# Substitutions in a minibinder against ribosomal protein uL24

The target was large ribosomal subunit protein uL24 from an unclassified Candidatus Sumerlaeota organism, and the starting binder was an 89-residue helical miniprotein.

Target sequence: MASRIRKGDLVYVASGDDKGVTGRVLTVLPREGKAIVEKVNMVTKHRRARGRGQVGGMVTQEAPIHLSKLALVDPKTSQPVRIRWEIRPDGTKARLSKKSGATI

Starting binder: QSLKLSLKELKVIARNQFRQYVEDYGEDGDILKLDPKEAFDEFLNFEFDKEDMPEYYELFKKNRKELVKLVAELKKEIKKEREEKKKNQ

Modelled complex:
């Protein structure tokens, strides 16, 4: 299982056509096991003009990408890392970098 | 590596983490639309999955009946909170 990724996280694409790209998570789709990541998995759609003065054309947008292809980026090192979980006494779950021990 | 938590402690964790899950994914994931059993299973498999957190996964599974009841209560609480928030806008 890839690291547990949340909306707003900085992630690195570890495999696939977009390998090497980093981006912010825009949305997580937990039931599909996918996320939409800014500037990752770009697809092209045709859009019709929708009003006076508007020009139709080709629009690119982010398509969902499997969470298994993503790694969390450690904010201190700017490198992809694996995480571990810490459950605190108040019931909160913290994500900790396996390398630095920092909370992410 | 054996996890020693009472049911009371497990419920504290489950309550906190389910609310976090709904906050993080509730608008896009539709977990509040699922029946309590399905909602619990989705939550468990995502937040405490067997590969990453096997001890918590097994403990949650062992206490499924009680935790599904808790999830049912939480779903109702969250829906009420969201409706009250709309009225106060």
């Amino acid at each position: 299982m890839a690291s547990r990724i949340r909306k707003g996280d900085l992630v690195y694409v570890a495999s696939g056509d977009d390998k090497g790209v980093t981006g912010r998570v825009l949305t997580v789709l937990p039931r599909e096991g996918k996320a939409i990541v800014e500037k990752v998995n770009m697809v092209t759609k045709h859009r019709r003009a929708r009003g006076r003065g508007q020009v139709g054309g080709m629009v690119t947008q982010e398509a969902p990408i499997h969470l298994s292809k993503l790694a969390l980026v450690d904010p201190k090192t700017s490198q992809p890392v694996r995480i571990r979980w810490e459950i605190r006494p108040d019931g909160t779950k913290a994500r900790l970098s396996k390398k630095s021990g920092a909370t992410i | 590596q054996s996890l020693k938590l009472s049911l009371k402690e497990l419920k504290v964790i489950a309550r906190n983490q389910f609310r976090q899950y709904v906050e993080d994914y509730g608008e896009d994931g539709d977990i509040l639309k699922l029946d309590p059993k399905e909602a619990f299973d989705e939550f468990l498999n995502f937040e405490f999955d067997k590969e990453d957190m096997p001890e918590y996964y097994e403990l949650f599974k062992k206490n499924r009946k009680e935790l599904v009841k808790l999830v049912a209560e939480l779903k109702k609480e969250i829906k009420k909170e969201r409706e009250e928030k709309k009225k106060n806008q």

The target site comprised an N-terminal loop (Met1, Ala2, Ser3, Arg6, Lys7), a strand running into a helix (Thr27 to Arg31), the helical Leu67, and strands and a loop spanning Trp85 to Lys93. All structures and binding effects here are computed estimates that await experimental testing. Each variant was built on the current lead, initially the starting binder, and compared with it.

## N45V

N45V was predicted to bind about as well as the starting binder. Neither Asn nor Val at this helix 2 position gave a reliable placement on the target, so no contacts could be compared. The substitution was not kept.

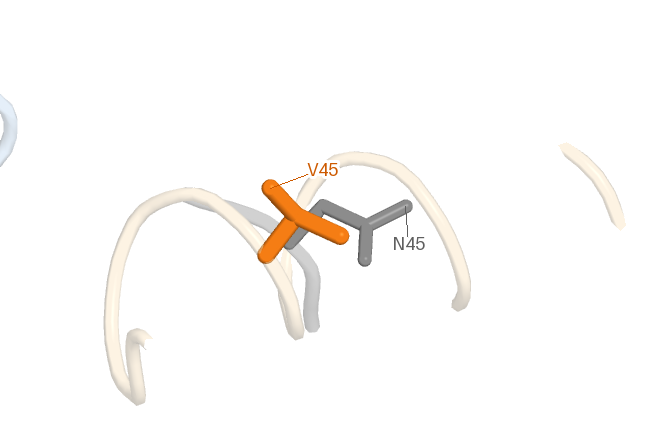
Binder substitution N45V, with the old side chain gray and the new one orange; target residues, blue in these close-ups, are too distant to appear. Each close-up shows one of several predicted models, with close polar atoms joined by dashes; the text goes by what most predictions agree on, which may be fewer bonds.

## D24N and Y25V

The predicted outcome of D24N with Y25V was a more stable complex, and this variant became the current lead. Helix 1 now had a defined placement. Binder Asn24 lay against target Arg6 and hydrogen-bonded to the backbones of Lys7 and Val28, while binder Val25 rested on target Pro30. A compact valine may fit beside the proline ring better than tyrosine, although the two substitutions' contributions were not separated.

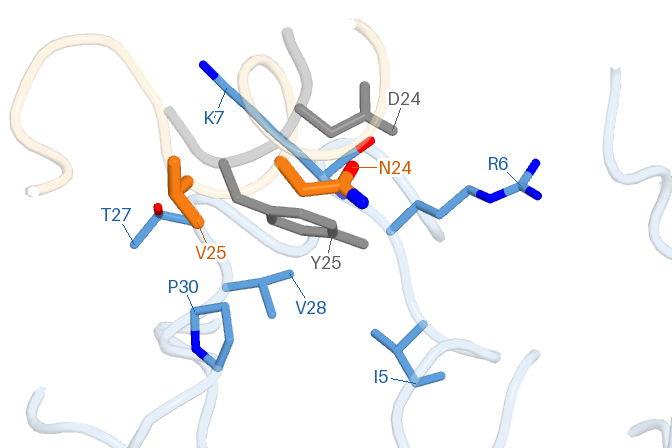
D24N and Y25V near target Arg6, Lys7, Val28 and Pro30.

## Q17S

Grafting Q17S onto the current lead left its predicted grip essentially unchanged, and it was not adopted. In helix 1, Gln17 had hydrogen-bonded to the target Gly91 backbone and leaned on Lys93, whereas the shorter serine only grazed Gly91. New backbone hydrogen bonds elsewhere, including one from binder Gln20 to target Lys93, may have compensated.

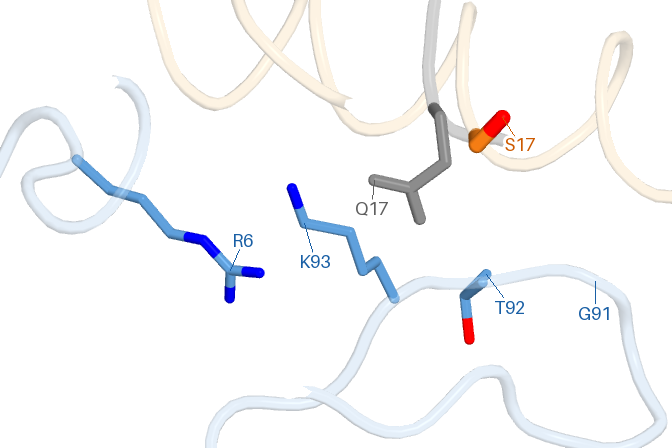
Q17S near target Gly91, Thr92 and Lys93.

## E47Y

Against the current lead, E47Y was predicted to bind far more weakly. Binder Glu47, in helix 2, had formed a salt bridge and a backbone hydrogen bond with target Lys93. Tyrosine removed the charge and added bulk, and the complex could no longer be modelled with confidence.

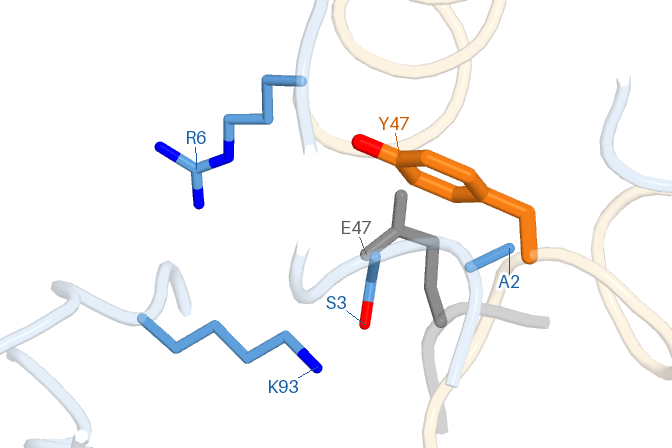
E47Y near target Ser3, Arg6 and Lys93.

## Y56Q

The computed effect of Y56Q was to destabilize the complex. The ring of binder Tyr56, in helix 3, had covered target Ile87. Glutamine probably offered too little nonpolar surface for that side chain, and the binding mode became uncertain.

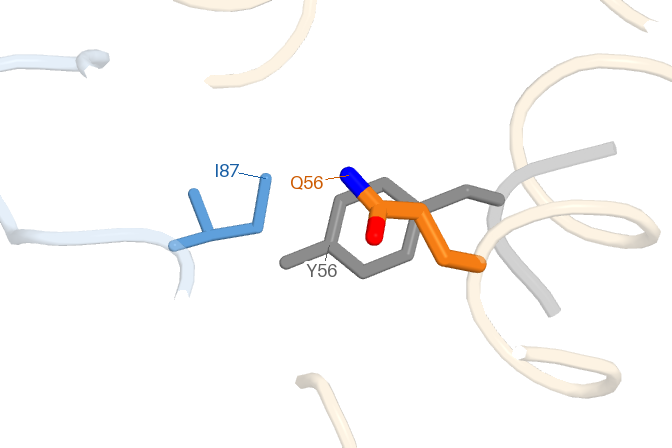
Y56Q beside target Ile87.

## L34D and D52W

Introducing L34D and D52W, both in loops, loosened the predicted grip. Binder Leu34 had lain along target Arg31, but aspartate made no lasting contact despite its complementary charge. Binder Asp52 had hydrogen-bonded to the target Met1 backbone, whereas tryptophan only brushed that residue. Binder Phe48 also lost contact with target Lys93. Either substitution could have been responsible.

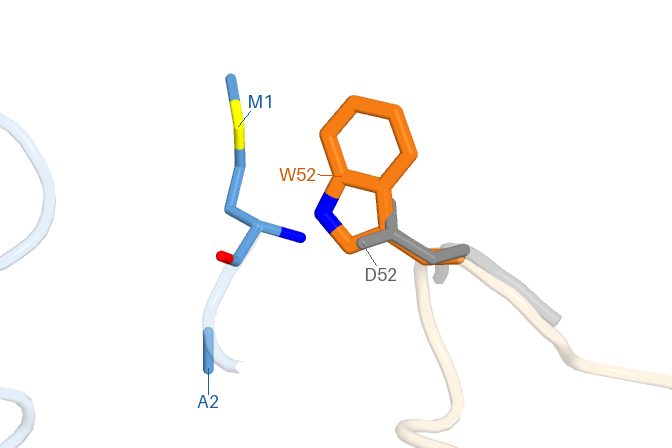
D52W near target Met1 and Ala2.

## V25R

Relative to the current lead, V25R was much weaker in the prediction. It replaced the valine resting on target Pro30 with a long, charged side chain, and no dependable placement remained. Arginine was probably ill suited to this small nonpolar contact.

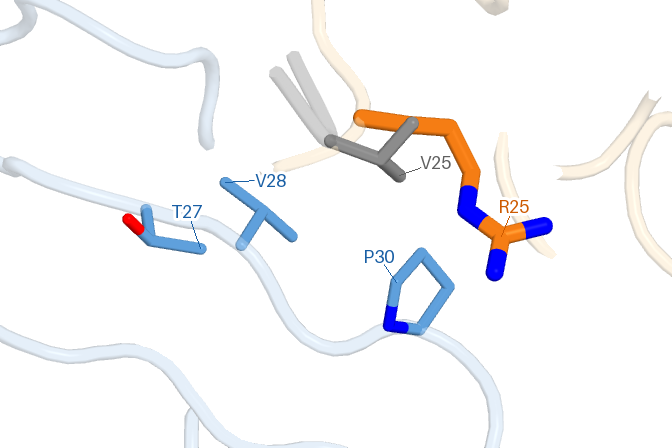
V25R near target Thr27, Val28 and Pro30.

## N24R and F46M

Together, N24R and F46M greatly destabilized the modelled complex, leaving its geometry unresolved. Binder Asn24 had sat against target Arg6 and Lys7, where another positive charge might be repelled. Binder Phe46, in helix 2, had nestled among target Ala2, Ser3, Val28, Pro30 and Leu67, a patch that flexible methionine might fill poorly. These effects could not be distinguished.

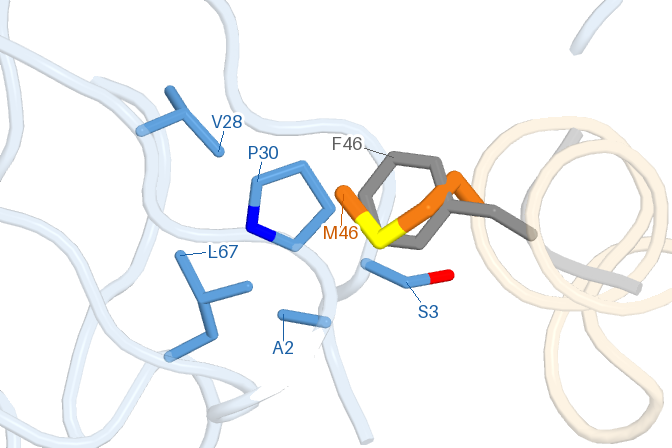
F46M among target Ala2, Ser3, Val28, Pro30 and Leu67.

## Q20I and V25Y

Adding Q20I and V25Y to helix 1 weakened the predicted hold on the target. Binder Gln20 had contacted target Arg6, and binder Val25 target Pro30; the variant had no well-defined placement. Restoring the original tyrosine fitted the idea that position 25 prefers a small side chain, but Q20I may also have contributed.

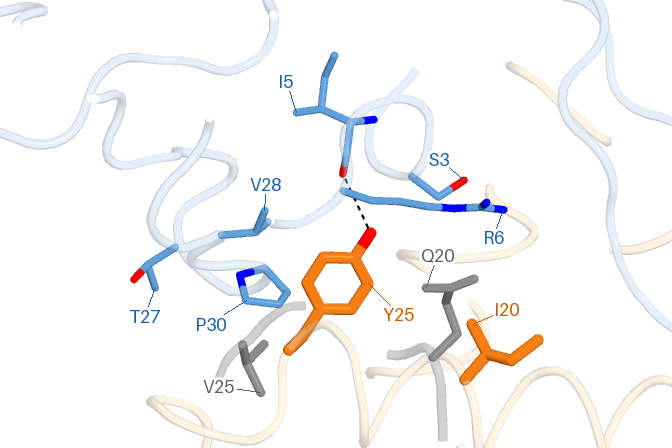
Q20I and V25Y near target Arg6, Val28 and Pro30.

## E47Q

E47Q was predicted to bind more weakly than the current lead, and its placement was uncertain. Glutamine nearly matches glutamate in shape but cannot form the salt bridge with target Lys93. Together with the larger penalty for tyrosine, this suggested that both charge and fit mattered at binder position 47.

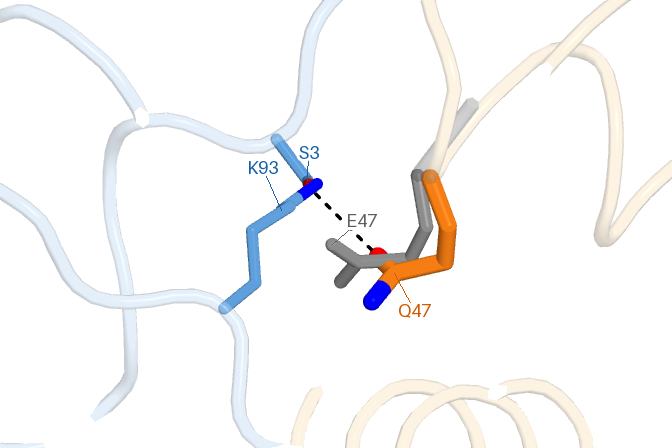
E47Q near target Ser3 and Lys93.

## M53F

M53F stabilized the computed complex and was carried forward. At this binder loop position, methionine and phenylalanine both contacted target Trp85, Ile87 and Lys93. The contacts alone therefore did not explain the gain, though a rigid aromatic ring may fill this largely nonpolar surface better.

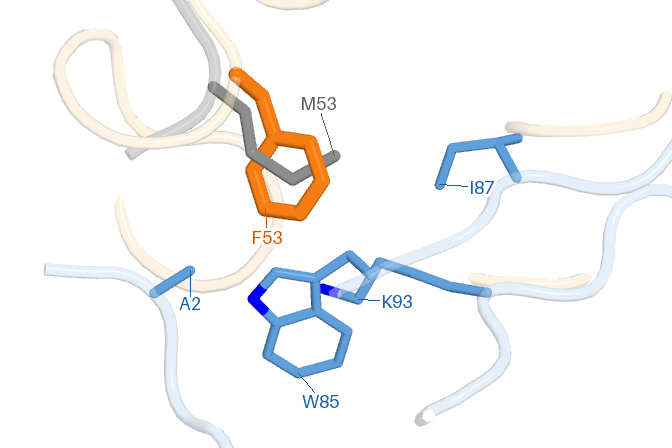
M53F beside target Trp85, Ile87 and Lys93.

## N24V and D49E

Grafting N24V and D49E onto the current lead sharply loosened its predicted grip, and the binder could not be placed reliably. Valine lacks the amide with which binder Asn24 had reached the target Lys7 backbone. Glutamate kept the charge of binder loop residue Asp49, but its extra length may have disrupted the hydrogen bond to the target Met1 backbone. Neither was tested alone.

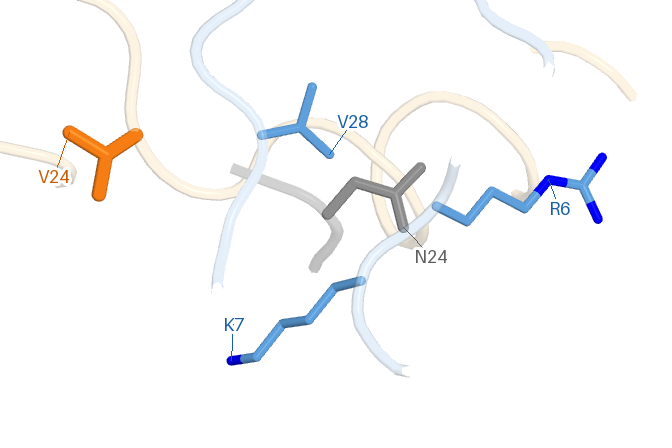
N24V near target Arg6, Lys7 and Val28, with the variant overlaid on the earlier design's pose.

## Q17S and F48Y

Q17S with F48Y was predicted to bind more strongly, and this variant became the current lead. Binder loop residue Phe48 had contacted target Ile87 and Lys93. Tyr48 kept the Lys93 contact and hydrogen-bonded to the target Gly91 backbone, which binder position 17, now serine, hardly reached. Helix 1 also rearranged its contacts, with binder Asn16 and Gln20 bonding to the backbones of target Asp90 and Lys93, respectively.

Because Q17S alone had been neutral in an earlier lead, the new hydroxyl on residue 48 was the likelier source of the gain, possibly helped by room that serine freed.

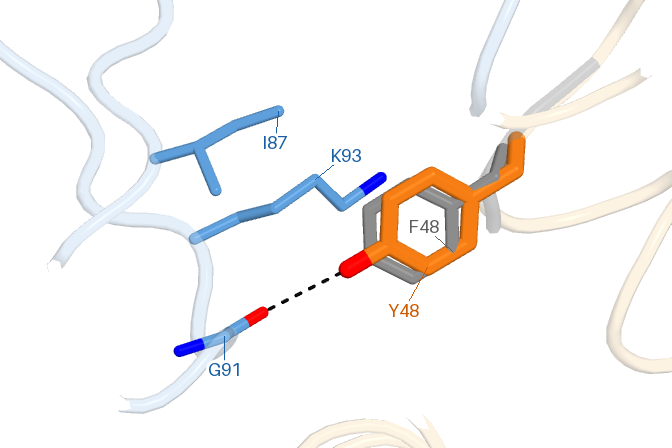
F48Y near target Ile87, Gly91 and Lys93.

## S17H and F46M

The predicted outcome of S17H with F46M was a much less stable complex. Binder His17 reached target Lys93, but Met46 retained only target Pro30, losing the phenylalanine's contacts with Ser3, Val28 and Leu67. Binder Val25 also lost its hold on target Thr27 and Val28. These losses pointed toward F46M, without excluding a cost from histidine.

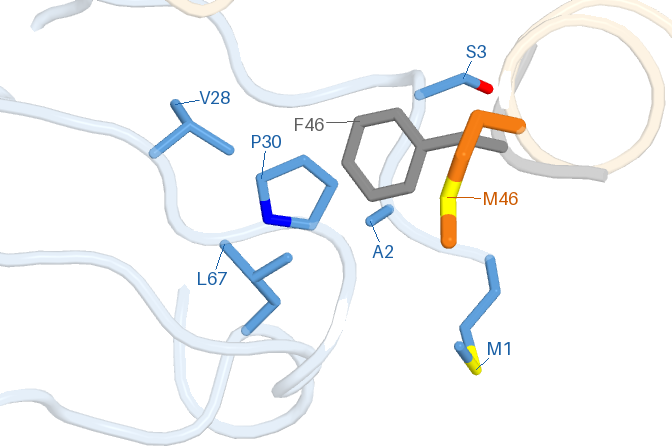
F46M near target Ser3, Val28, Pro30 and Leu67.

## G29S

G29S improved the predicted grip and was incorporated into the current lead. In the binder loop after helix 1, the Gly29 backbone had hydrogen-bonded to target Thr27; serine bonded to the target Val28 backbone instead. Its hydroxyl may suit this exposed strand edge, and replacing glycine may also have stiffened the loop.

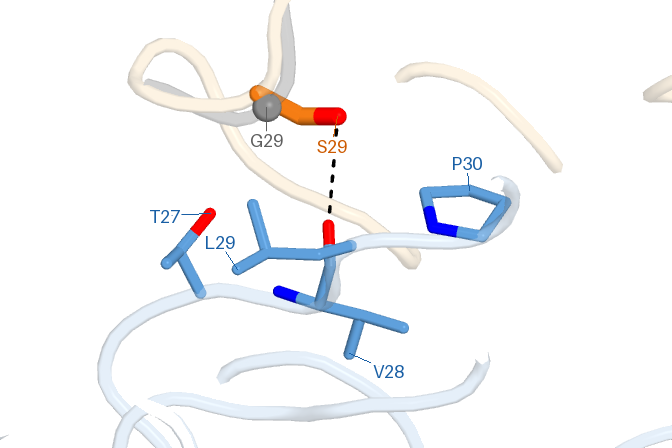
G29S beside target Thr27, Val28, Leu29 and Pro30.

## F46L

Compared with the current lead, F46L was far weaker in the prediction. Binder Leu46 preserved the backbone hydrogen bond with target Ser3 but lost the ring's packing against Ser3, Val28, Pro30 and Leu67. Binder Tyr21 and Val25 also lost contact with target Pro30 and Val28, respectively, and a new salt bridge between binder Glu42 and target Arg31 did not compensate. As with the methionine variants, hydrophobicity alone appeared insufficient here.

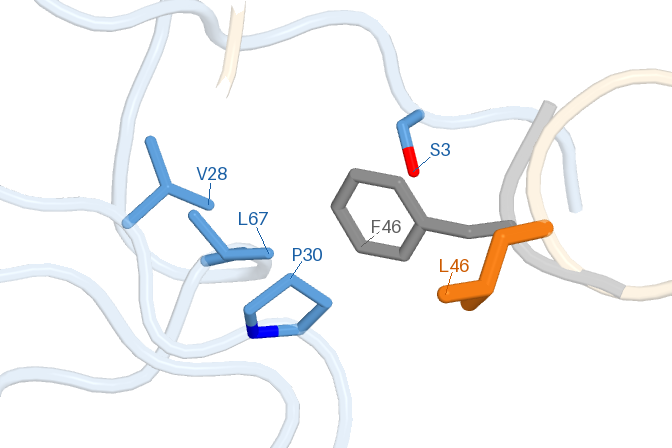
F46L among target Ser3, Val28, Pro30 and Leu67.

## D49M and D52M

Combining D49M and D52M strongly destabilized the modelled complex. Both binder aspartates had hydrogen-bonded to the target's N-terminal backbone, Asp49 at Met1 and Ala2 and Asp52 at Ala2. The methionines abandoned this segment, with Met49 skimming target Lys93 and Met52 settling on target Trp85. Hydrogen bonds from binder Phe46 and Tyr48 were also lost, suggesting that the carboxylates had helped position the whole loop.

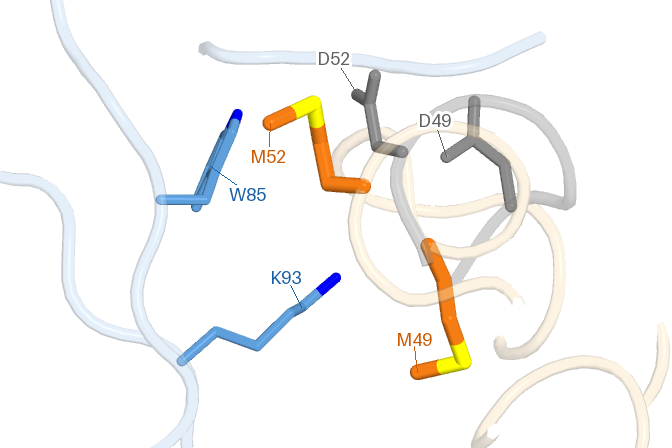
D49M and D52M near target Trp85 and Lys93, with the previous binder overlaid on the new pose.

## Resulting design

The best design carried Q17S, D24N, Y25V, G29S, F48Y and M53F. It was predicted to bind far better than the starting binder, with a confidently modelled interface.

Final binder: QSLKLSLKELKVIARNSFRQYVENVGEDSDILKLDPKEAFDEFLNFEYDKEDFPEYYELFKKNRKELVKLVAELKKEIKKEREEKKKNQ

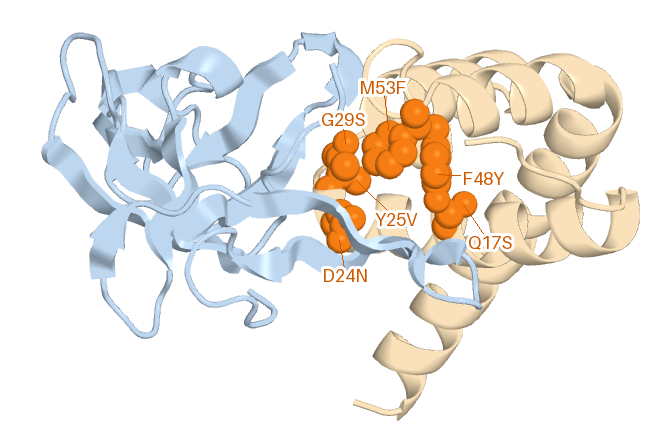
The final complex, with the target pale blue, the binder pale orange and side chains that differ from the start as orange spheres.

## What the target wants from a binder

The predictions favored nonpolar contacts in two areas. Around target Val28, Pro30 and Leu67, the binder did best with an aromatic Phe46 and a compact Val25. Around target Trp85 and Ile87, aromatic rings at binder positions 53 and 56 were preferred.

Polar groups secured the surroundings. Binder Glu47 supplied a negative charge for target Lys93, while Asp49 and Asp52 held the target's N-terminal backbone. Binder Asn24, Ser29 and Tyr48 offered hydrogen bonds to the backbone at target Lys7, Val28 and Gly91, respectively.

The predictions argued against aliphatic side chains at binder position 46, long or bulky ones at 25, loss of charge at 47 and loss of the ring at 56. Replacing Asn24, Leu34, Asp49 or Asp52 was also disfavored, although that evidence came only from paired substitutions.